User: The target is the proteinase inhibitor I42 chagasin domain-containing protein from Zymomonas mobilis.

Target sequence: MKKMLLFFTFLLPTYCLAAPTEDINVKNNSNFEIKLPSNPTTGFGWMVKTIPDNVILTGMSYKQSDNCNGADGCGGEETLFFKALKKGKGNIILKYGRPFEKIPAKSTIKTVFVK

Starting minibinder: GPGKYKVKTYIFAFSAEVDGKIKKYVYEALKYYYDKNEKLPSREEALKEFEKVKDAYVKFLEAND

The two are predicted to dock like this:
């Protein structure tokens, strides 16, 4: 476990490891994707809370992990598809959970630069 | 079960008032639907079902996690 080997040198700040902080740089009028771990067999999924005015959501796909060997209940990767429509900067805020529960299980923020 | 295939997705863009401000949202219907032997609902049917849960969806998105 990488955490056990390195945790004694990195115990503060754990917040840097918990939130995806990678910026997305794309050309105007181009498609891009956000890939996230997901397990929809439990009804969980990623939902869009915030999307900047210069970006639209165009679709989604899901692929179960190859190492599940087809087992039910095993998770995988969810891909959200977007299109950049206009130059600008903004945040996409995504929430993970089931839509009829009161509290999301987790969230992530992606900063999108459209040039 | 859900997650093997993306069969079809309807995206509904909508607005709702949150804390006195109009906010814009998107919802993906059929996002986790999977069964290639079942008939899929139409876009109109999926919208009708979503309208029943739209308030709960916004409440979920706006909740602190």
């Amino acid at each position: 476990m990488k955490k056990m080997l390195l945790f004694f040198t990195f115990l503060l700040p754990t917040y840097c490891l918990a939130a995806p902080t990678e910026d997305i740089n794309v050309k105007n009028n181009s498609n891009f994707e956000i890939k996230l771990p997901s397990n929809p067999t439990t009804g969980f999924g990623w939902m869009v809370k915030t999307i900047p005015d210069n970006v639209i959501l165009t679709g989604m796909s899901y692929k179960q992990s190859d190492n599940c060997n087809g087992a039910d209940g095993c998770g995988g990767e969810e891909t959200l598809f977007f299109k950049a429509l206009k130059k600008g900067k903004g945040n996409i805020i995504l929430k993970y959970g089931r839509p009829f529960e009161k509290i999301p299980a987790k969230s992530t923020i992606k900063t999108v630069f459209v040039k | 079960g859900p997650g093997k295939y993306k069969v079809k997705t309807y995206i509904f863009a909508f607005s709702a008032e949150v804390d006195g401000k109009i906010k814009k949202y998107v919802y993906e219907a059929l996002k986790y639907y999977y069964d290639k032997n079942e008939k899929l609902p139409s876009r109109e049917e999926a919208l009708k079902e979503f309208e029943k849960v739209k308030d709960a969806y916004v409440k979920f998105l706006e909740a602190n996690d």

Model: Every structure and every effect on binding here comes from a computational prediction, not a measurement.

User: With Tyr5→Leu, does the binder hold the target more or less avidly than the starting design?

Model: More avidly, by prediction, so this variant becomes the baseline on which further mutations are made. Tyr5, in a binder loop, has no stable contact with the target, whereas Leu5 rests against target Pro40 and Tyr62. Its branched, nonpolar side chain probably fits these rings better. In the binder's helix, Tyr57 and Phe60 also shift from target Pro99 to Phe100.

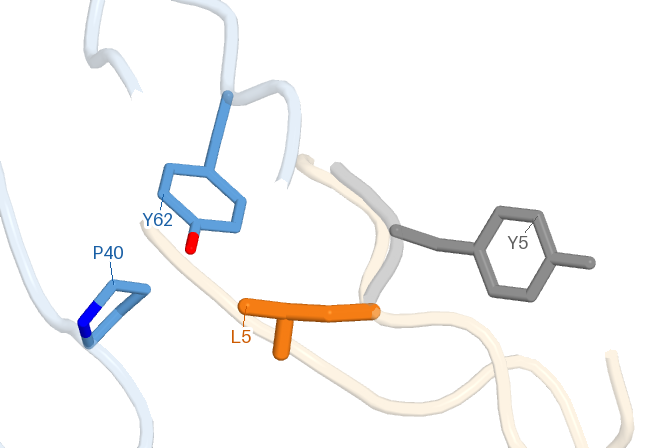
Tyr5→Leu beside target Pro40 and Tyr62, with the old binder overlaid on the new pose, the old side chain gray, the new one orange and target residues blue. Throughout, dashed lines are the polar contacts of just the one model drawn; the text follows the consensus of the predictions, so the two can differ.

User: Is the Ile11→Ala variant expected to keep, gain or lose binding?

Model: It is expected to lose a great deal, so Ile11 stays. From the binder's first strand, isoleucine lies against target Leu57 and Thr58. With alanine, the binder cannot be placed reliably. A methyl group may be too short to cover that patch.

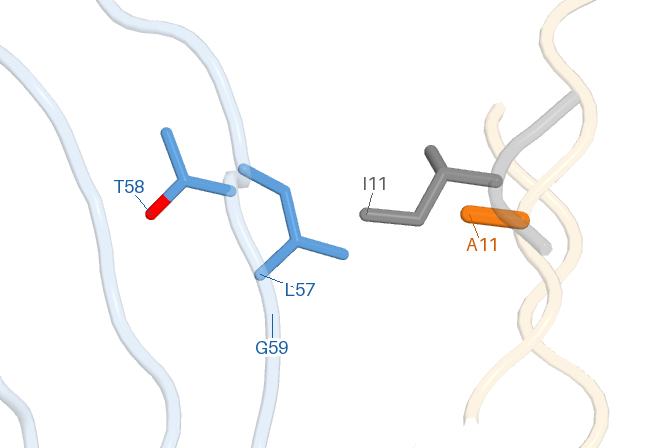
Ile11→Ala overlaid on the earlier pose, near target Leu57, Thr58 and Gly59.

User: If Ile11→Lys were the only difference from the baseline, would binding remain the same?

Model: No, predicted binding falls sharply, and the mutation is dropped. Again there is no trustworthy pose from which to read new contacts. This baseline seems to depend on isoleucine's nonpolar fit against target Leu57 and Thr58, which a flexible, charged side chain may reproduce poorly.

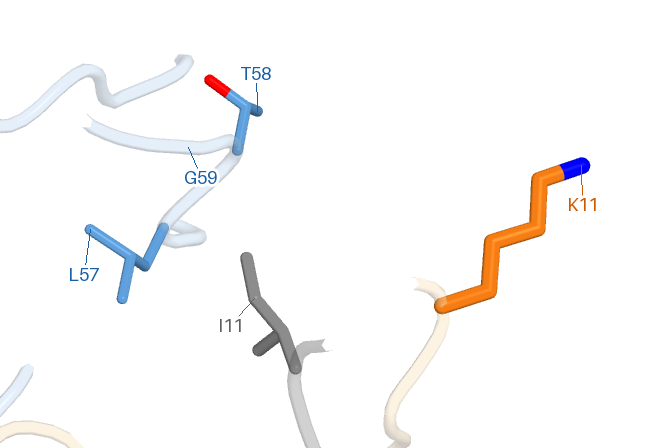
Ile11→Lys overlaid on the earlier pose, near target Leu57, Thr58 and Gly59.

User: Does Tyr25→Trp improve the binder's affinity?

Model: No, predicted affinity drops steeply, so Tyr25 remains. This residue in the binder's second strand only grazes target Lys49, yet tryptophan leaves the binder's placement uncertain. So slight a contact does not explain the loss.

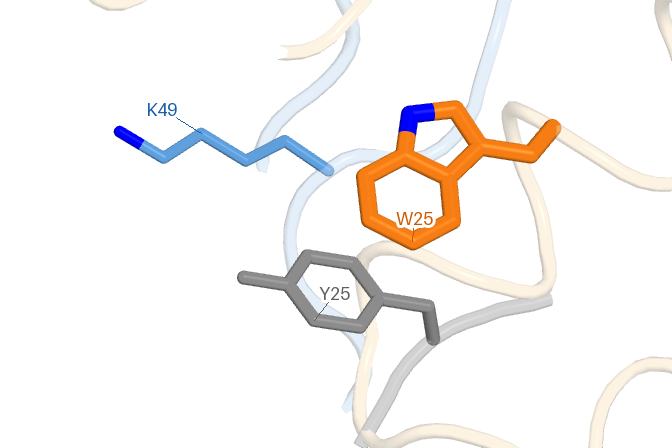
Tyr25→Trp overlaid on the earlier pose, near target Lys49.

User: Does Glu62→Asp do anything to binding at all?

Model: Yes, it weakens modelled binding, and the baseline keeps Glu62. At this position in the binder's helix, either acid forms a salt bridge with target Lys49. Aspartate is shorter, so holding the bridge may require the helix to adjust. Consistent with that, binder Leu61 loses target Val48, although some contacts appear elsewhere.

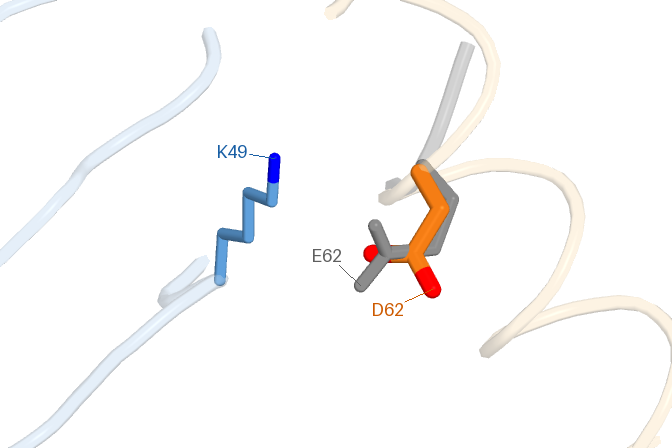
Glu62→Asp beside target Lys49.

User: With Lys31→Glu and Tyr32→Phe together, does the binder bind more or less avidly?

Model: Far less avidly in the prediction, and neither is kept. On the binder's second strand, Lys31 forms a salt bridge with target Glu78, touches Met60 and hydrogen-bonds to the Trp46 backbone. Binder Tyr32 hydrogen-bonds to the same glutamate and lies against target Pro40, Met60 and Tyr62.

In the variant the pose moves: Glu31 brings negative charge near target Glu78, Phe32 has no lasting contact, and binder Leu5 loses its partners. Charge repulsion and the missing hydroxyl could both matter, but this round cannot separate them.

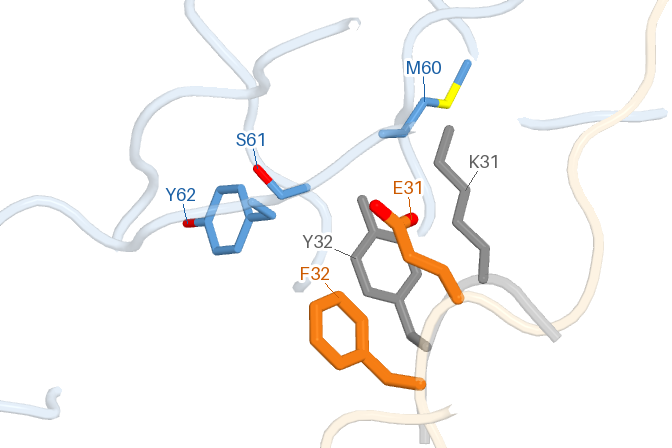
Lys31→Glu and Tyr32→Phe near target Met60, Ser61 and Tyr62, with the old binder overlaid on the new pose.

User: Should Leu30→Arg keep, gain or lose binding?

Model: It is predicted to gain a great deal, and it joins the baseline. Leu30, on the second strand, has no settled target partner. Arg30 forms a salt bridge with target Glu78, hydrogen-bonds to the Trp46 backbone and lies along Met60. Binder Lys31 gives up those same contacts, so arginine, with its long reach and several hydrogen-bond donors, plausibly serves the site better from position 30. Binder Lys4 also gains a salt bridge with target Asp66.

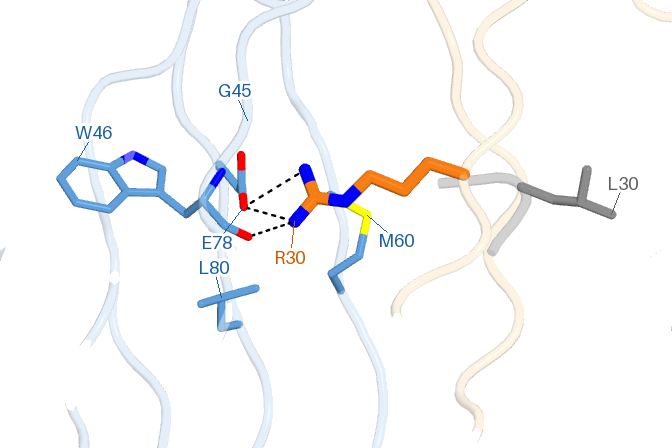
Leu30→Arg among target Gly45, Trp46, Met60, Glu78 and Leu80.

User: With Thr9→Val as the only change, would binding remain the same?

Model: Yes, computed binding is about the same, and Thr9 stays. Both side chains reach target Met60 from the first strand. They are similar in shape, which suggests that threonine's hydroxyl matters little here.

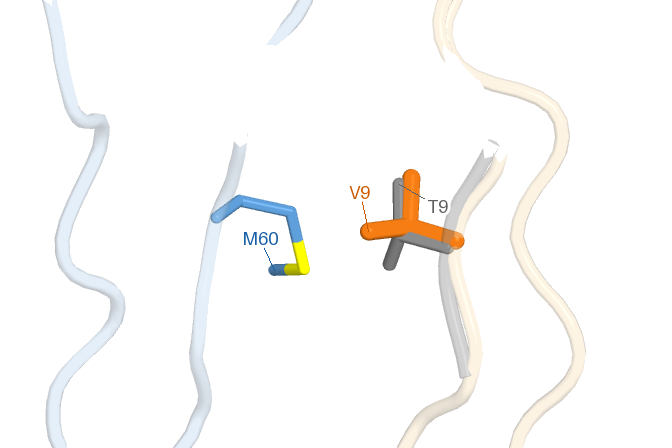
Thr9→Val beside target Met60.

User: Does Ser15→Arg improve affinity?

Model: No, predicted affinity is steady, so the baseline stands. Ser15, on the first strand, makes no consistent contact, while arginine reaches target Asp53 to form a salt bridge. The cost of ordering a long side chain and drawing charges out of water may cancel the attraction.

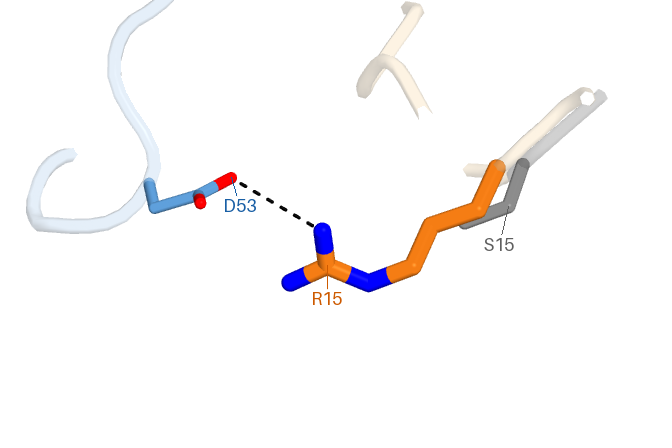
Ser15→Arg beside target Asp53.

User: Does Leu5→Val have any effect on binding?

Model: Yes, it is predicted to weaken it, so Leu5 is retained. Leucine sits against target Pro40 and Tyr62 and, in this baseline, makes a backbone hydrogen bond with Gln64. Valine keeps target Tyr62 and picks up Thr41, but loses Pro40 and the hydrogen bond. With tyrosine also faring worse, the site appears to prefer leucine's size and shape.

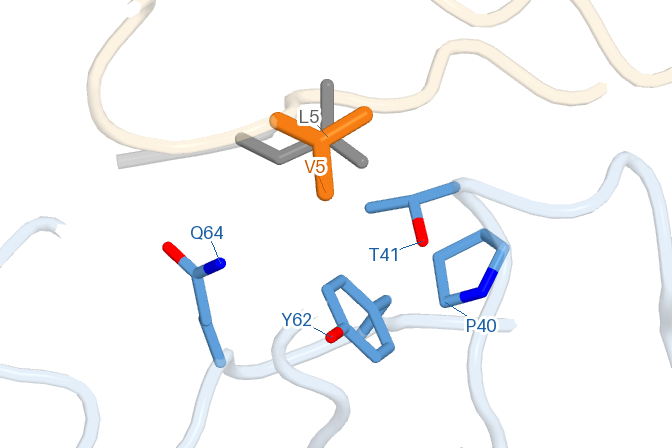
Leu5→Val near target Pro40, Thr41, Tyr62 and Gln64.

User: Does the Glu28→Gln variant bind more or less avidly than the baseline?

Model: About equally avidly, as modelled, and it is not adopted. Glu28, on the second strand, touches target Leu57 but sits near the like charge of Glu78. Glutamine removes that repulsion, keeps the Leu57 contact and hydrogen-bonds to the target's Trp46 backbone. Meanwhile, binder Val7 trades target Met60 for Ser61. The contacts do not show why the apparent benefits bring no gain.

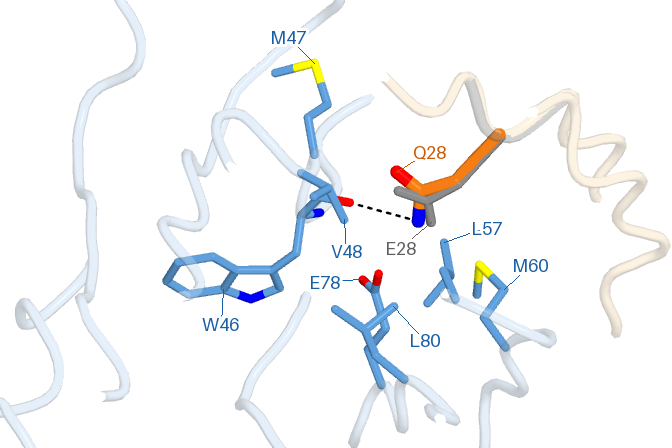
Glu28→Gln near target Trp46, Leu57, Met60 and Glu78.

User: On the present baseline, is Ile11→Lys expected to keep, gain or lose binding?

Model: It is expected to keep it, though Ile11 stays. Isoleucine now touches target Leu57 and Gly59, while lysine lies against Leu57 and hydrogen-bonds to its backbone. The same mutation is very costly in the third round, and the two baselines differ only by Leu30→Arg. Arg30 may therefore anchor the binder well enough to accommodate it.

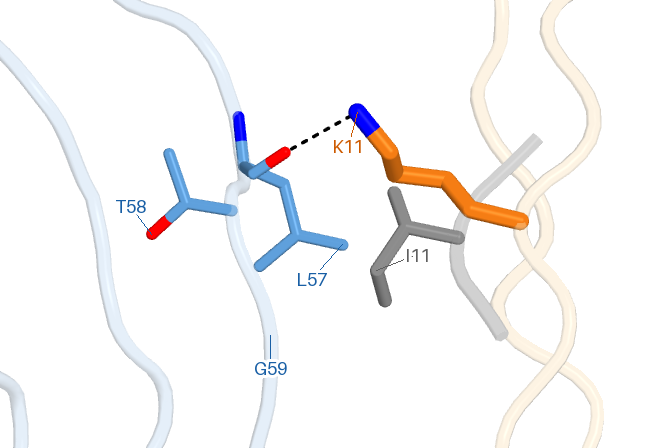
Ile11→Lys beside target Leu57, Thr58 and Gly59.

User: If Lys4→Arg and Tyr32→Trp were the only differences, would binding remain the same?

Model: Yes, predicted binding barely changes, and neither is carried forward. In the binder's loop, Arg4 loses the salt bridge that lysine makes with target Asp66. Trp32 covers target Pro40 and Tyr62 as tyrosine does. The bridge seems dispensable and the larger ring acceptable, although opposing effects could be cancelling.

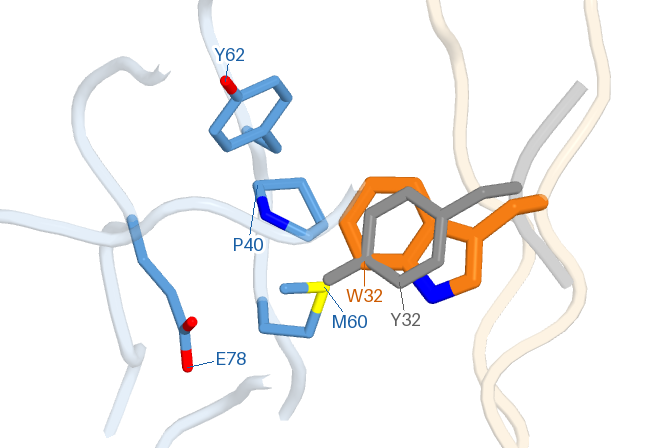
Tyr32→Trp near target Pro40, Met60, Tyr62 and Glu78.

User: Does pairing Lys4→Arg with Leu61→Ile improve affinity?

Model: No, computed affinity holds steady, and the baseline is unchanged. Arg4 again lacks the bridge to target Asp66 and only brushes Gln64. In the helix, Ile61 preserves leucine's backbone hydrogen bond with target Lys49 and adds packing against that residue. The similar nonpolar side chains may simply serve about equally well.

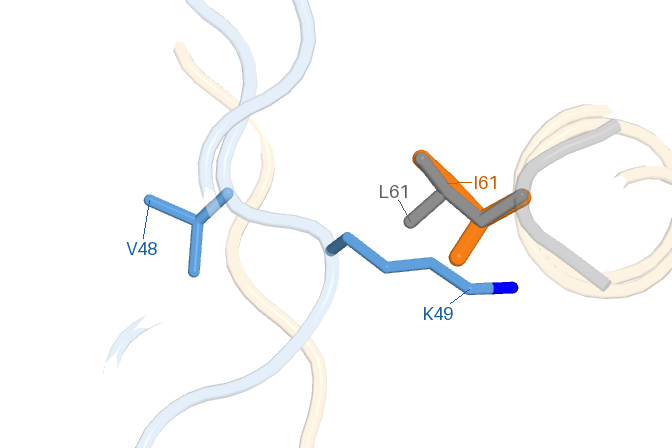
Leu61→Ile beside target Val48 and Lys49.

User: Do Ala13→Thr and Tyr34→Arg together do anything to binding?

Model: Yes, they strengthen predicted binding, and both enter the baseline. Position 13, on the first strand, has no persistent target contact with either side chain. In a loop, Tyr34 skims target Thr41, while Arg34 finds no regular partner.

The new contacts lie elsewhere. Binder Tyr27 meets target Met47 and Phe100, and binder Arg30 also reaches Met47, while binder Lys4 and Phe60 lose target Asp66 and Phe100, respectively. The effect may be an indirect change in how the binder sits, and neither mutation can be credited alone.

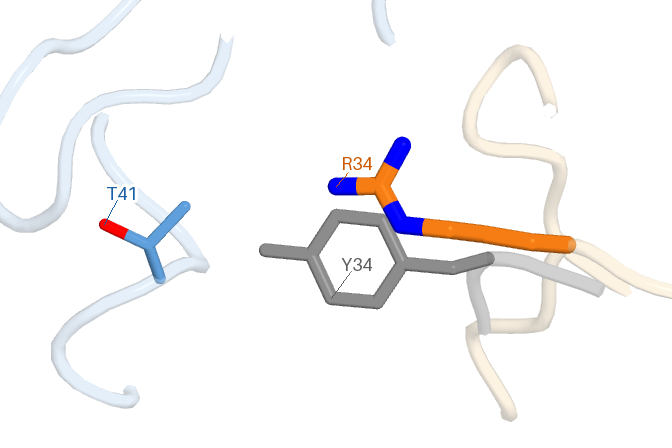
Tyr34→Arg near target Thr41.

User: On this baseline, does Glu28→Gln make the binder bind more or less avidly?

Model: Less avidly, the prediction says, so Glu28 stays. Glutamate now lies against target Leu57, Gly59 and Met60 and hydrogen-bonds to the Met60 backbone. Glutamine keeps Leu57 but bonds to the backbone of target Trp46 and Val48 instead, and binder Tyr27 loses target Met47 and Phe100. A previously neutral swap probably costs something because glutamate now has a better fit to give up.

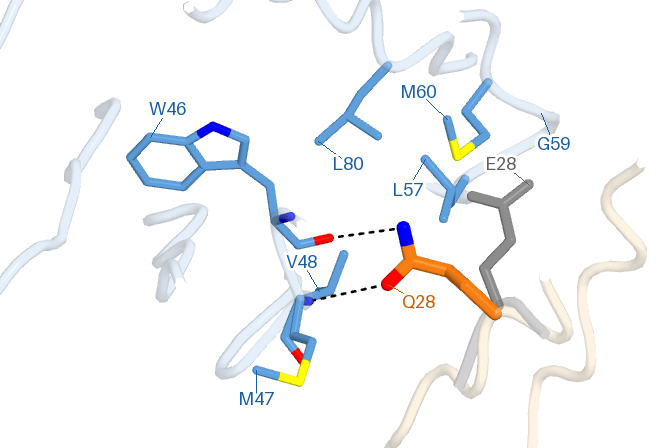
Glu28→Gln among target Trp46, Met47, Val48, Leu57, Gly59 and Met60.

User: Is Glu28→Arg likely to keep, gain or lose binding?

Model: It is predicted to lose heavily and is set aside. Arg28 touches target Leu57 and Met60, but exchanges glutamate's Met60 backbone bond for one to Trp46 and a salt bridge with Glu78. Those are also the baseline partners of binder Arg30, so the arginines may compete. Binder Tyr27 and Arg30 both lose target Met47, Tyr27 loses Phe100, and binder Lys23 comes near the like charge of target Lys49.

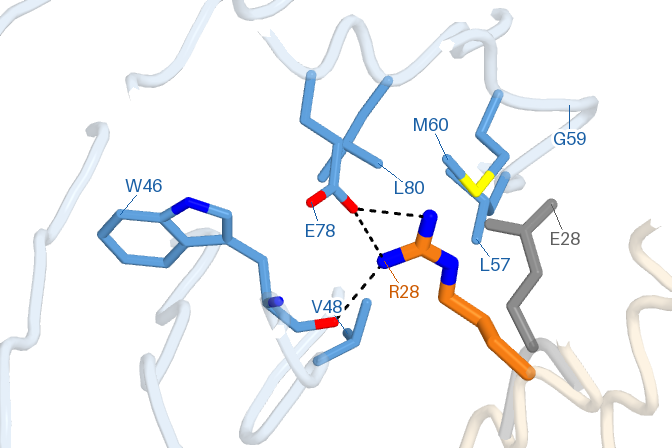
Glu28→Arg near target Trp46, Leu57, Met60 and Glu78.

User: Which design ranks best overall?

Model: The one carrying Tyr5→Leu, Ala13→Thr, Leu30→Arg and Tyr34→Arg. It is predicted to bind far better than the start, with a confidently modelled interface.

Its sequence: GPGKLKVKTYIFTFSAEVDGKIKKYVYEARKYYRDKNEKLPSREEALKEFEKVKDAYVKFLEAND

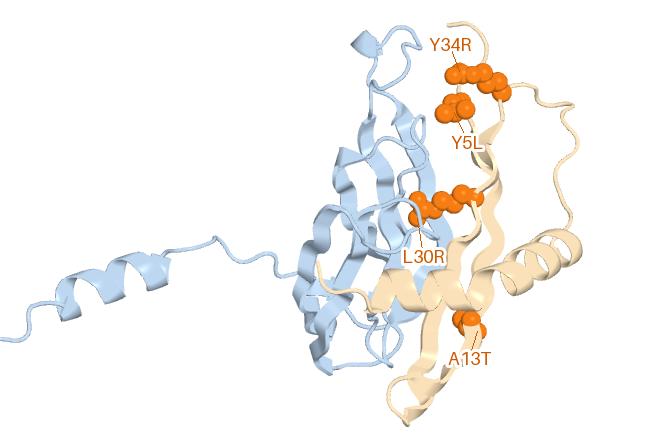
The whole final complex, with the target pale blue, the binder pale orange and side chains that differ from the start as orange spheres.

User: What does this target want from a binder?

Model: The predictions favor arginine at binder position 30, where it engages target Glu78, the Trp46 backbone, Met47 and Met60. Around it they favor well-fitted packing: leucine at 5 against target Tyr62, isoleucine at 11 against Leu57 and Thr58, threonine or valine at 9 against Met60, and tyrosine or perhaps tryptophan at 32 against Pro40 and Tyr62. With the Thr13 and Arg34 pair present, binder position 28 does best as glutamate bonded to the target's Met60 backbone, and binder Tyr27 covers target Met47 and Phe100.

In the binder's helix, the aromatic Tyr57 and Phe60 lie over target Met47 and the loop around Pro99, though no round tests them. Position 61 appears to accept leucine or isoleucine, and position 62 favors glutamate for its bridge to target Lys49.

The predictions argue against shortening binder residues 5, 11 or 62, and against tryptophan at 25, arginine at 28 beside Arg30, or Glu31 combined with Phe32. Lysine at 11 is tolerated only with Arg30 present. An added salt bridge does not by itself improve predicted binding, so each mutation is best judged on the baseline that will carry it.